A tryptophan lies among several phenylalanines on the helices that form this binding site. The target is a ubiquitin-like domain-containing protein from Astrocoeniina, and the binder is a 91-residue helical miniprotein. All structures here are predictions, and every effect on binding is computed from them rather than measured.

Target sequence: MQITVKILNGQEARLEVSASDQISLVKRQVYEKLEIPVLQQRLIFRGKTLPDSSTLRDHHIVDGSKLHLSVKKQSEGASSGNNSEFFGLLRDLLRSHFSEQDTEQVMKKFKEDFKTWVWSLSLDDIERMAALHLREASDEQ

Starting binder: GSFSEEEALEIFKNNGKYFYYYMAQMLLVAAAKLLRERRERRKRNREEQRERDRKILYGILEQFRELAKADDENVDELWEELEKKIDKYLQ

A model of the two together, with the target as the first chain:
Amino acid sequence: MQITVKILNGQEARLEVSASDQISLVKRQVYEKLEIPVLQQRLIFRGKTLPDSSTLRDHHIVDGSKLHLSVKKQSEGASSGNNSEFFGLLRDLLRSHFSEQDTEQVMKKFKEDFKTWVWSLSLDDIERMAALHLREASDEQ
Amino acid sequence: GSFSEEEALEIFKNNGKYFYYYMAQMLLVAAAKLLRERRERRKRNREEQRERDRKILYGILEQFRELAKADDENVDELWEELEKKIDKYLQ
Repeated sequence: MQITVKILNGQEARLEVSASDQISLVKRQVYEKLEIPVLQQRLIFRGKTLPDSSTLRDHHIVDGSKLHLSVKKQSEGASSGNNSEFFGLLRDLLRSHFSEQDTEQVMKKFKEDFKTWVWSLSLDDIERMAALHLREASDEQ
Repeated sequence: GSFSEEEALEIFKNNGKYFYYYMAQMLLVAAAKLLRERRERRKRNREEQRERDRKILYGILEQFRELAKADDENVDELWEELEKKIDKYLQ
């Protein structure tokens, strides 16, 4: 059966698996395709983190199921239950251009702006903005 | 509206073309603010410093463009739009 594993940064991989496969085997396939170390992988389905020793069947994963992958930073102070993986990506990006101190200053401003922007939007506003941008991209064909 | 940052990220991630676009825009604005403040403290060689700052923002833009391409979420017109705004952000 085929499943999709989707990363927060938008990457995804389609995997050929069996319902009897353990989550540990799925993580190894993800490593082979995306080169993400197994120890850094956290697989999530329907809001639950999947234990390595459980099977796909244990979680009612079927053909066409979509799993989310959360990637842990190896040695940095990760916080559970937040979006630290994406902010870590942004910090890495900024470190190629800025010192550590300047990187944190930029991140502070970014997070303040993002929080303010998110608080000014509703779910309906976000969906309307996404739909408008998709329509504009279509019209340019 | 009481959206967490995590909820907003999930929604925009599902609309991939616009997720990286909005994240790039906000990061460029934040970086430009830092660069502009530093440039205002230094009075000599302001045009040379502005050119270095411009190159930094182009670098950030290109890094986001690469992320979007890797996820098949690239729309070249949106990156051209942001590129045109770089000088405005550096003002």

## Variant 1

What follows from mutating binder serine 4 to tyrosine and leucine 9 to glutamine? Ser4 has no steady contact, while Leu9 touches target Asn83, Phe86 and Phe114.

Result: Computed binding barely changes, and the parent sequence stays. Neither new residue holds a contact, but the binder shifts and gains contacts elsewhere, perhaps compensating.

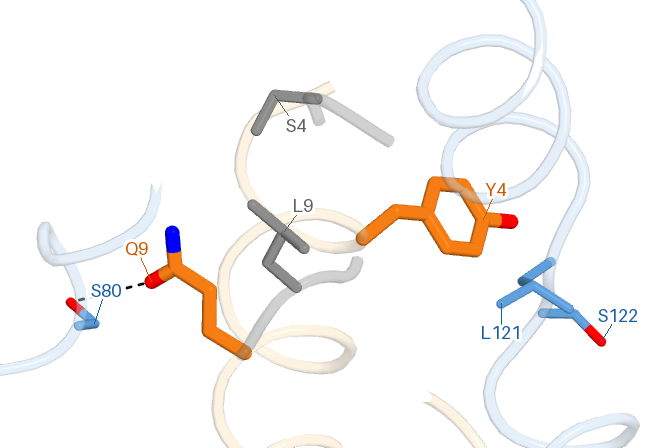
Serine 4 to tyrosine and leucine 9 to glutamine near target Ser80, Leu121 and Ser122, with old side chains gray, new ones orange and target residues blue. Throughout, dashed lines are the polar contacts of just the one model drawn; only those that persist from model to model count as bonds in the text.

## Variant 2

How does the binder fare with leucine 34 to phenylalanine and lysine 84 to asparagine? Leu34 meets target Phe98, Asp102, Gln105 and Val106; Lys84 has no partner.

Result: The variant ranks better and becomes the parent sequence. Phe34 keeps those neighbors and adds target Lys109, while Asn84 makes no contact. The larger ring may fill the patch more fully, though new salt bridges from binder Lys33 and Glu37 could also contribute.

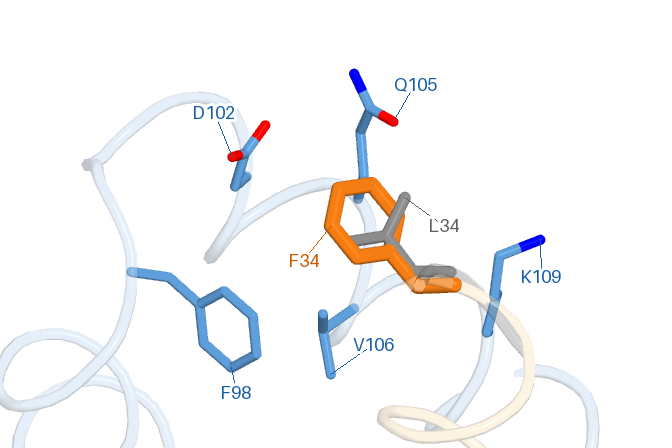
Leucine 34 to phenylalanine beside target Phe98, Asp102, Gln105, Val106 and Lys109.

## Variant 3

What about phenylalanine 3 to serine with isoleucine 56 to tyrosine? Phe3 now rests against target Ile126 and Glu127, and Ile56 against His97 and Phe98.

Result: The pair is predicted to diminish binding and is dropped. The binder shifts, Ser3 loses contact and Tyr56 only grazes the target, suggesting looser packing at both ends of the site.

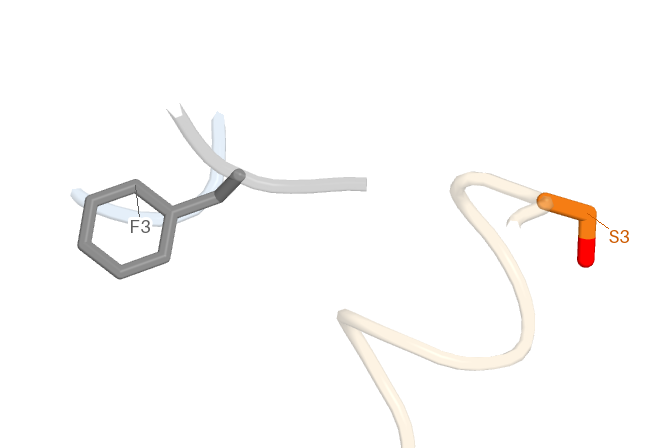
Phenylalanine 3 to serine, with no target residue close enough to draw.

## Variant 4

What do alanine 8 to valine and isoleucine 60 to glutamine do? Ala8 currently lacks a steady contact; Ile60 touches target Leu93.

Result: This variant ranks far worse and is discarded. It cannot be placed reliably on the target. A polar amide may suit the greasy surface around Leu93 poorly, but the valine cannot be cleared.

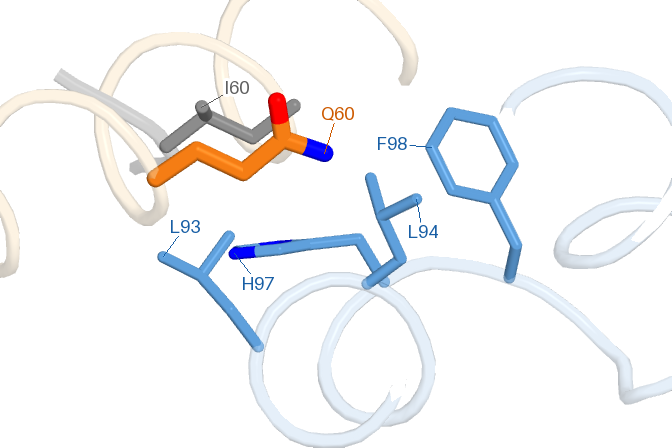
Isoleucine 60 to glutamine near target Leu93, Leu94, His97 and Phe98.

## Variant 5

What happens with alanine 8 to lysine and aspartate 71 to tyrosine? Neither original residue steadily touches the target.

Result: Computed binding goes up, and both mutations are carried forward. In a shifted pose, Lys8 reaches target Val118 and Ile126, and Tyr71 meets Ile44, Gly47 and Leu89. Lysine's long carbon chain and tyrosine's ring probably cover additional hydrophobic surface.

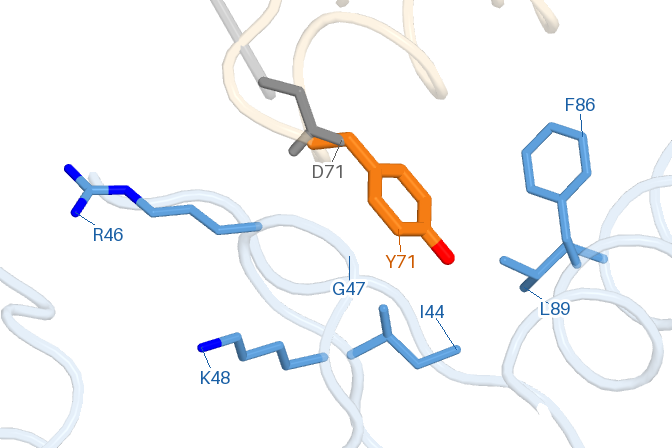
Aspartate 71 to tyrosine among target Ile44, Arg46, Gly47, Phe86 and Leu89.

## Variant 6

How do glycine 59 to aspartate and aspartate 72 to phenylalanine compare? Gly59 brushes target His97, and Asp72 forms a salt bridge with target Arg46.

Result: A weaker binder is expected, so the parent sequence stands. Asp59 touches His97, but Phe72 finds no partner. Losing the charge pair is a plausible cause.

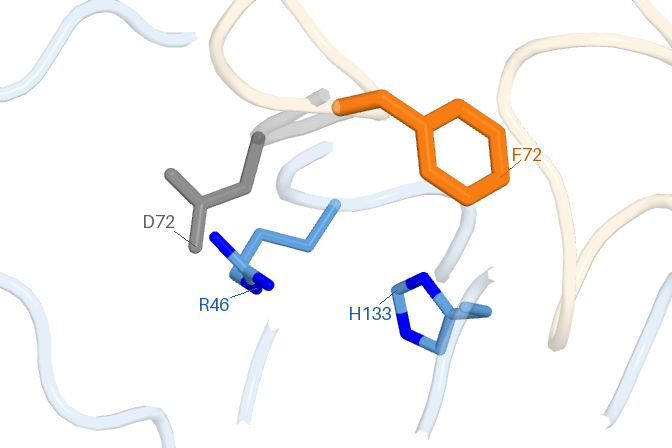
Aspartate 72 to phenylalanine near target Arg46 and His133.

## Variant 7

What is the effect of glutamate 10 to tyrosine and leucine 67 to methionine? Glu10 skims target Asn82, while Leu67 contacts target Leu8 and Phe86.

Result: Both are predicted to be tolerated, but are not adopted. Tyr10 has no partner and Met67 just reaches target Leu93. A restored salt bridge between binder Arg38 and target Asp102 may offset the lost packing.

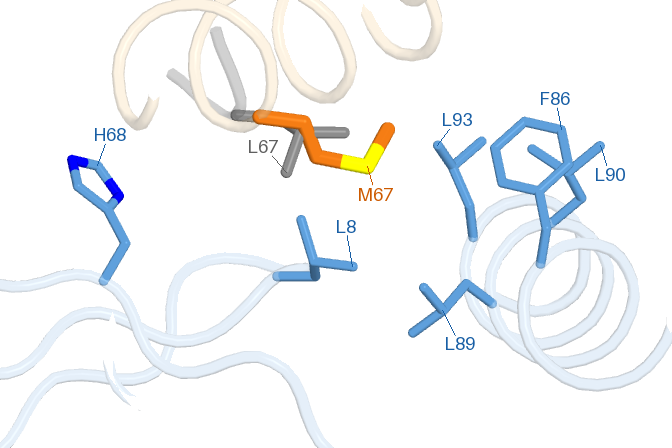
Leucine 67 to methionine near target Leu8, Phe86, Leu89, Leu90 and Leu93.

## Variant 8

What comes of methionine 26 to phenylalanine and isoleucine 56 to threonine? Met26 lies against target Phe110, Phe114 and Trp117, and Ile56 against His97.

Result: The ranking is about the same, leaving the parent sequence in place. Phe26 adds target Asp113 and Thr56 adds Phe98. The aromatic cluster apparently accommodates a ring, and threonine preserves isoleucine's branched shape.

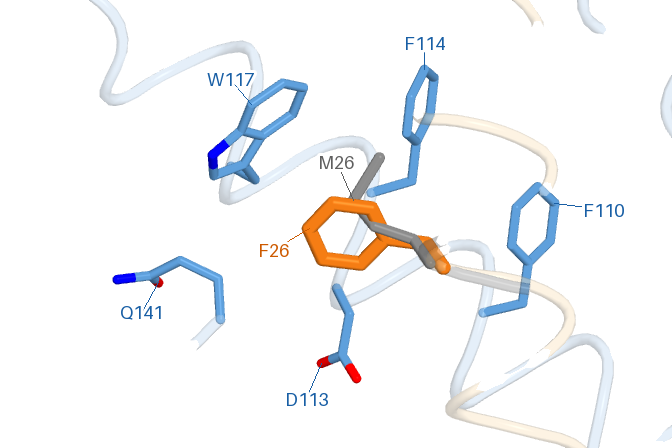
Methionine 26 to phenylalanine beside target Phe110, Asp113, Phe114 and Trp117.

## Variant 9

What if the mutations are asparagine 15 to methionine and isoleucine 56 to tryptophan? Asn15 touches target Ala130, and Ile56 touches His97.

Result: Computed binding falls sharply, and neither is kept. Met15 adds target Ile126 as binder Lys8 and Ile11 lose it, and Trp56 trades His97 for Phe98. Considering the earlier tyrosine and threonine, position 56 may disfavor bulk, though it never changes alone.

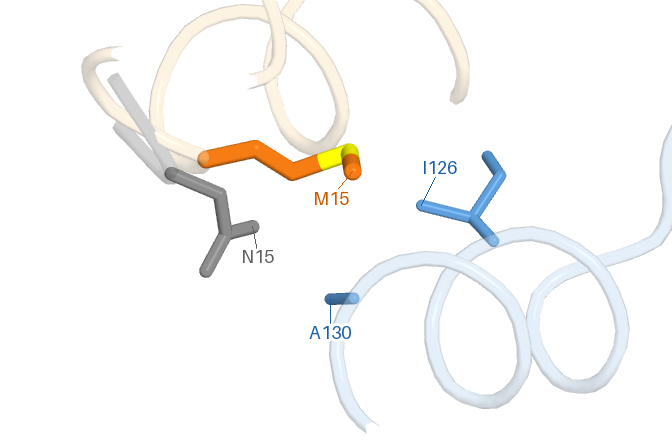
Asparagine 15 to methionine beside target Ile126 and Ala130.

## Variant 10

How does the design respond to glutamate 6 to leucine and phenylalanine 64 to arginine? Glu6 grazes target Asn83; Phe64 nestles against Phe86, Leu90 and Leu93.

Result: The pair is predicted to be severely damaging and is rejected. No dependable complex emerges. The likelier cause is arginine, which would bury a charge among three hydrophobic side chains.

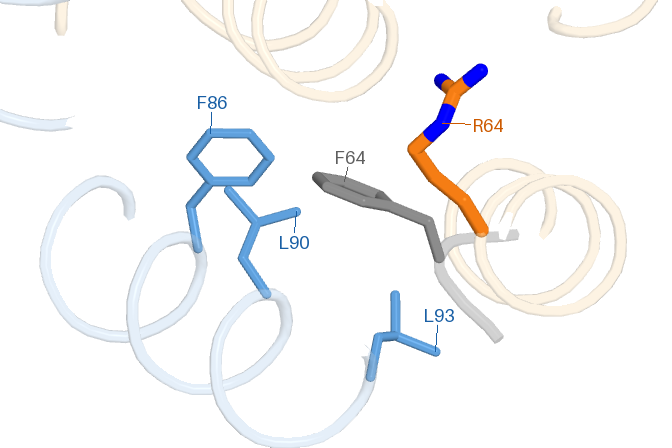
Phenylalanine 64 to arginine facing target Phe86, Leu90 and Leu93.

## Variant 11

Where do phenylalanine 3 to tyrosine and phenylalanine 34 to leucine lead? Phe3 now touches target Leu123, and Phe34 meets Phe98, Asp102, Gln105 and Val106.

Result: The variant ranks worse, so both phenylalanines remain. The replacements keep the same neighbors, so contacts explain little. The outcome fits a preference for a ring at 34, although Tyr3 could be responsible.

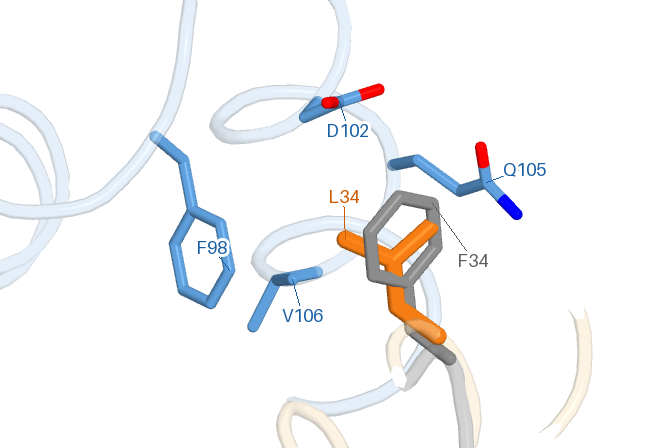
Phenylalanine 34 to leucine beside target Phe98, Asp102, Gln105 and Val106.

## Variant 12

What of phenylalanine 3 to tryptophan and tyrosine 18 to aspartate? Phe3 contacts target Leu123; Tyr18 leans on target His133 and hydrogen-bonds to Glu136.

Result: Predicted binding weakens, and the parent sequence is retained. Trp3 scarcely reaches Leu123, and Asp18 loses both partners. Aspartate is probably too short, and its charge may repel Glu136.

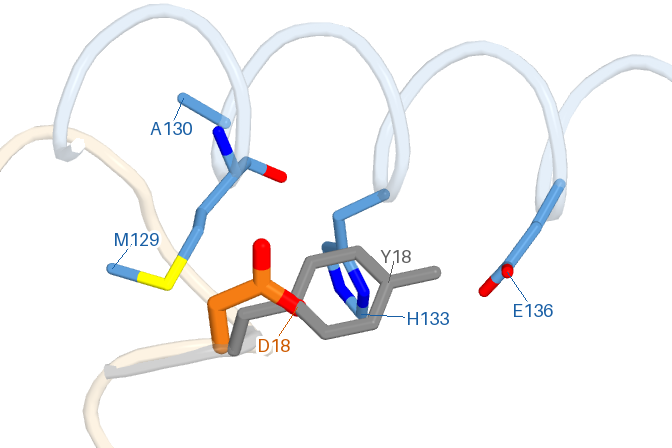
Tyrosine 18 to aspartate near target Met129, Ala130, His133 and Glu136.

## Variant 13

How do glutamate 5 to tyrosine and methionine 26 to histidine perform? Glu5 touches target Val118, and Met26 touches Phe110, Phe114 and Trp117.

Result: Together they are predicted to boost binding, giving a new parent sequence. Tyr5 spreads across target Lys115, Val118 and Trp119. His26 keeps the aromatic contacts and adds Asp113, which may suit its polar ring. Either mutation could account for the gain.

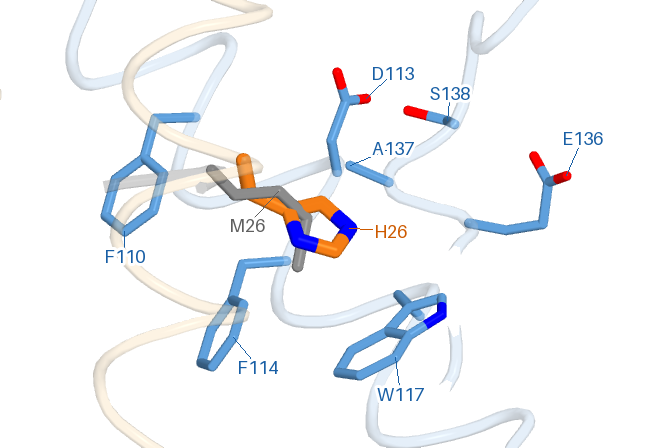
Methionine 26 to histidine beside target Phe110, Asp113, Phe114 and Trp117.

## Variant 14

What do glutamate 10 to lysine and tyrosine 89 to arginine bring? Neither original residue has a steady target partner.

Result: Computed binding goes down, and the variant is set aside. The new residues make no contact either, leaving no direct explanation. Added positive charge or altered packing within the binder might matter.

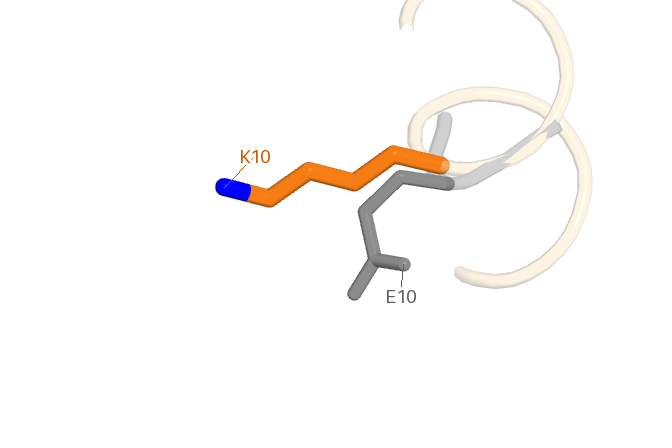
Glutamate 10 to lysine, with no target residue within drawing range.

## Variant 15

What follows glutamate 10 to proline and glutamine 63 to proline? Glu10 is free of the target, whereas Gln63 touches target Leu93 and hydrogen-bonds to Ser96 and His97.

Result: A much weaker binder is expected, and both mutations are dropped. The pose shifts, Pro10 makes no contact and Pro63 keeps only Leu93. Besides removing those hydrogen bonds, the prolines probably disturb their helices.

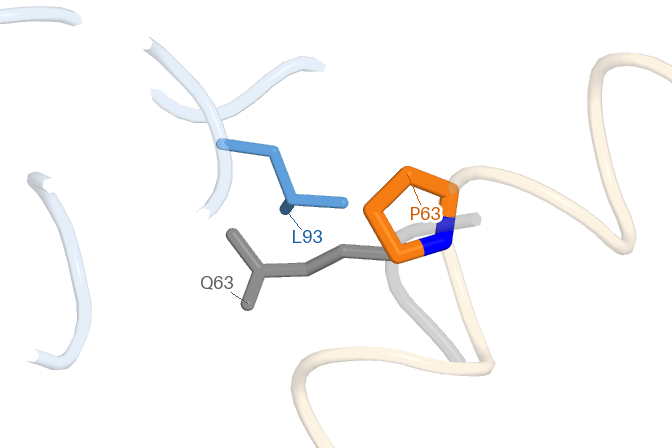
Glutamine 63 to proline beside target Leu93.

## Variant 16

How about isoleucine 11 to phenylalanine and tyrosine 89 to asparagine? Ile11 meets target Ile126; binder Tyr89 has no target contact.

Result: The variant ranks far worse and is not kept. Phe11 still meets Ile126 and Asn89 touches nothing, while binder Tyr18 and Tyr21 lose contacts with target Ala130 and His133. The ring may crowd that region, or Tyr89 may support the binder's fold, since both of its replacements accompany declines.

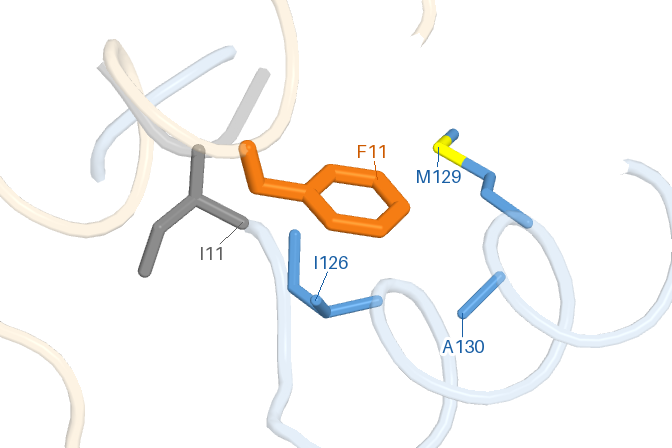
Isoleucine 11 to phenylalanine near target Ile126, Met129 and Ala130.

## Variant 17

What happens with lysine 8 to proline and leucine 35 to isoleucine? Lys8 touches target Ile126 and hydrogen-bonds to the backbone of Trp119 and Leu121; Leu35 contacts Phe98.

Result: The pair is predicted to diminish binding greatly and is discarded. Ile35 retains Phe98, but Pro8 merely brushes target Val118 and Ile126. Lost hydrogen bonds and a strained helix are likely reasons.

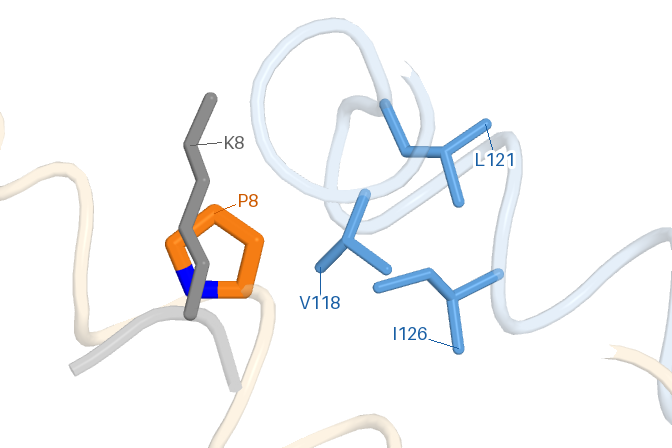
Lysine 8 to proline near target Val118, Leu121 and Ile126.

## What the target asks of a binder

Variant 13 is the best overall and ranks far better than the start. It carries Tyr5, Lys8, His26, Phe34, Tyr71 and Asn84.

Final binder: GSFSYEEKLEIFKNNGKYFYYYMAQHLLVAAAKFLRERRERRKRNREEQRERDRKILYGILEQFRELAKAYDENVDELWEELENKIDKYLQ

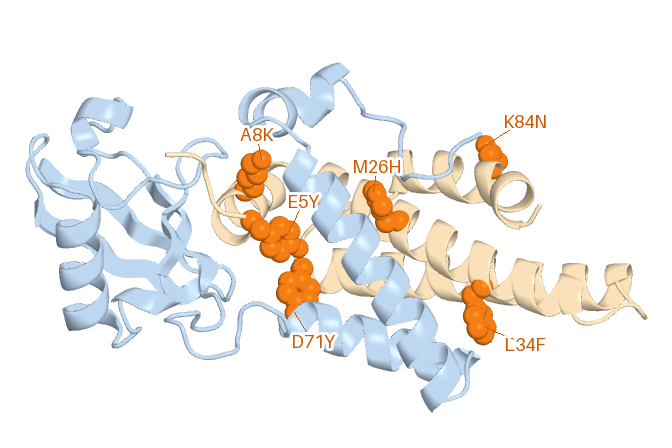
The final complex, with the target pale blue, the binder pale orange and side chains that differ from the start as orange spheres.

The predictions favor broad hydrophobic coverage. Binder Phe12, Tyr22, Met23 and Leu27 form a core against the surface containing target Phe86, Phe110, Phe114 and Trp117, while binder Ile60 and Phe64 cover target Leu93 and Leu90. Position 26 accepts methionine, phenylalanine or histidine.

At the edges, the favored design places rings at binder positions 5, 34 and 71, near target Trp119, Phe98 and Leu89 respectively. It keeps Phe3 and Tyr18, and uses the long polar side chains of Lys8 and Gln63 for hydrogen bonds.

Because mutations come in pairs, individual preferences remain inferences. The predictions argue against polar or charged residues at binder positions 60 and 64, large rings at 11 and 56, replacing Asp72 or Tyr89, and prolines within the helices.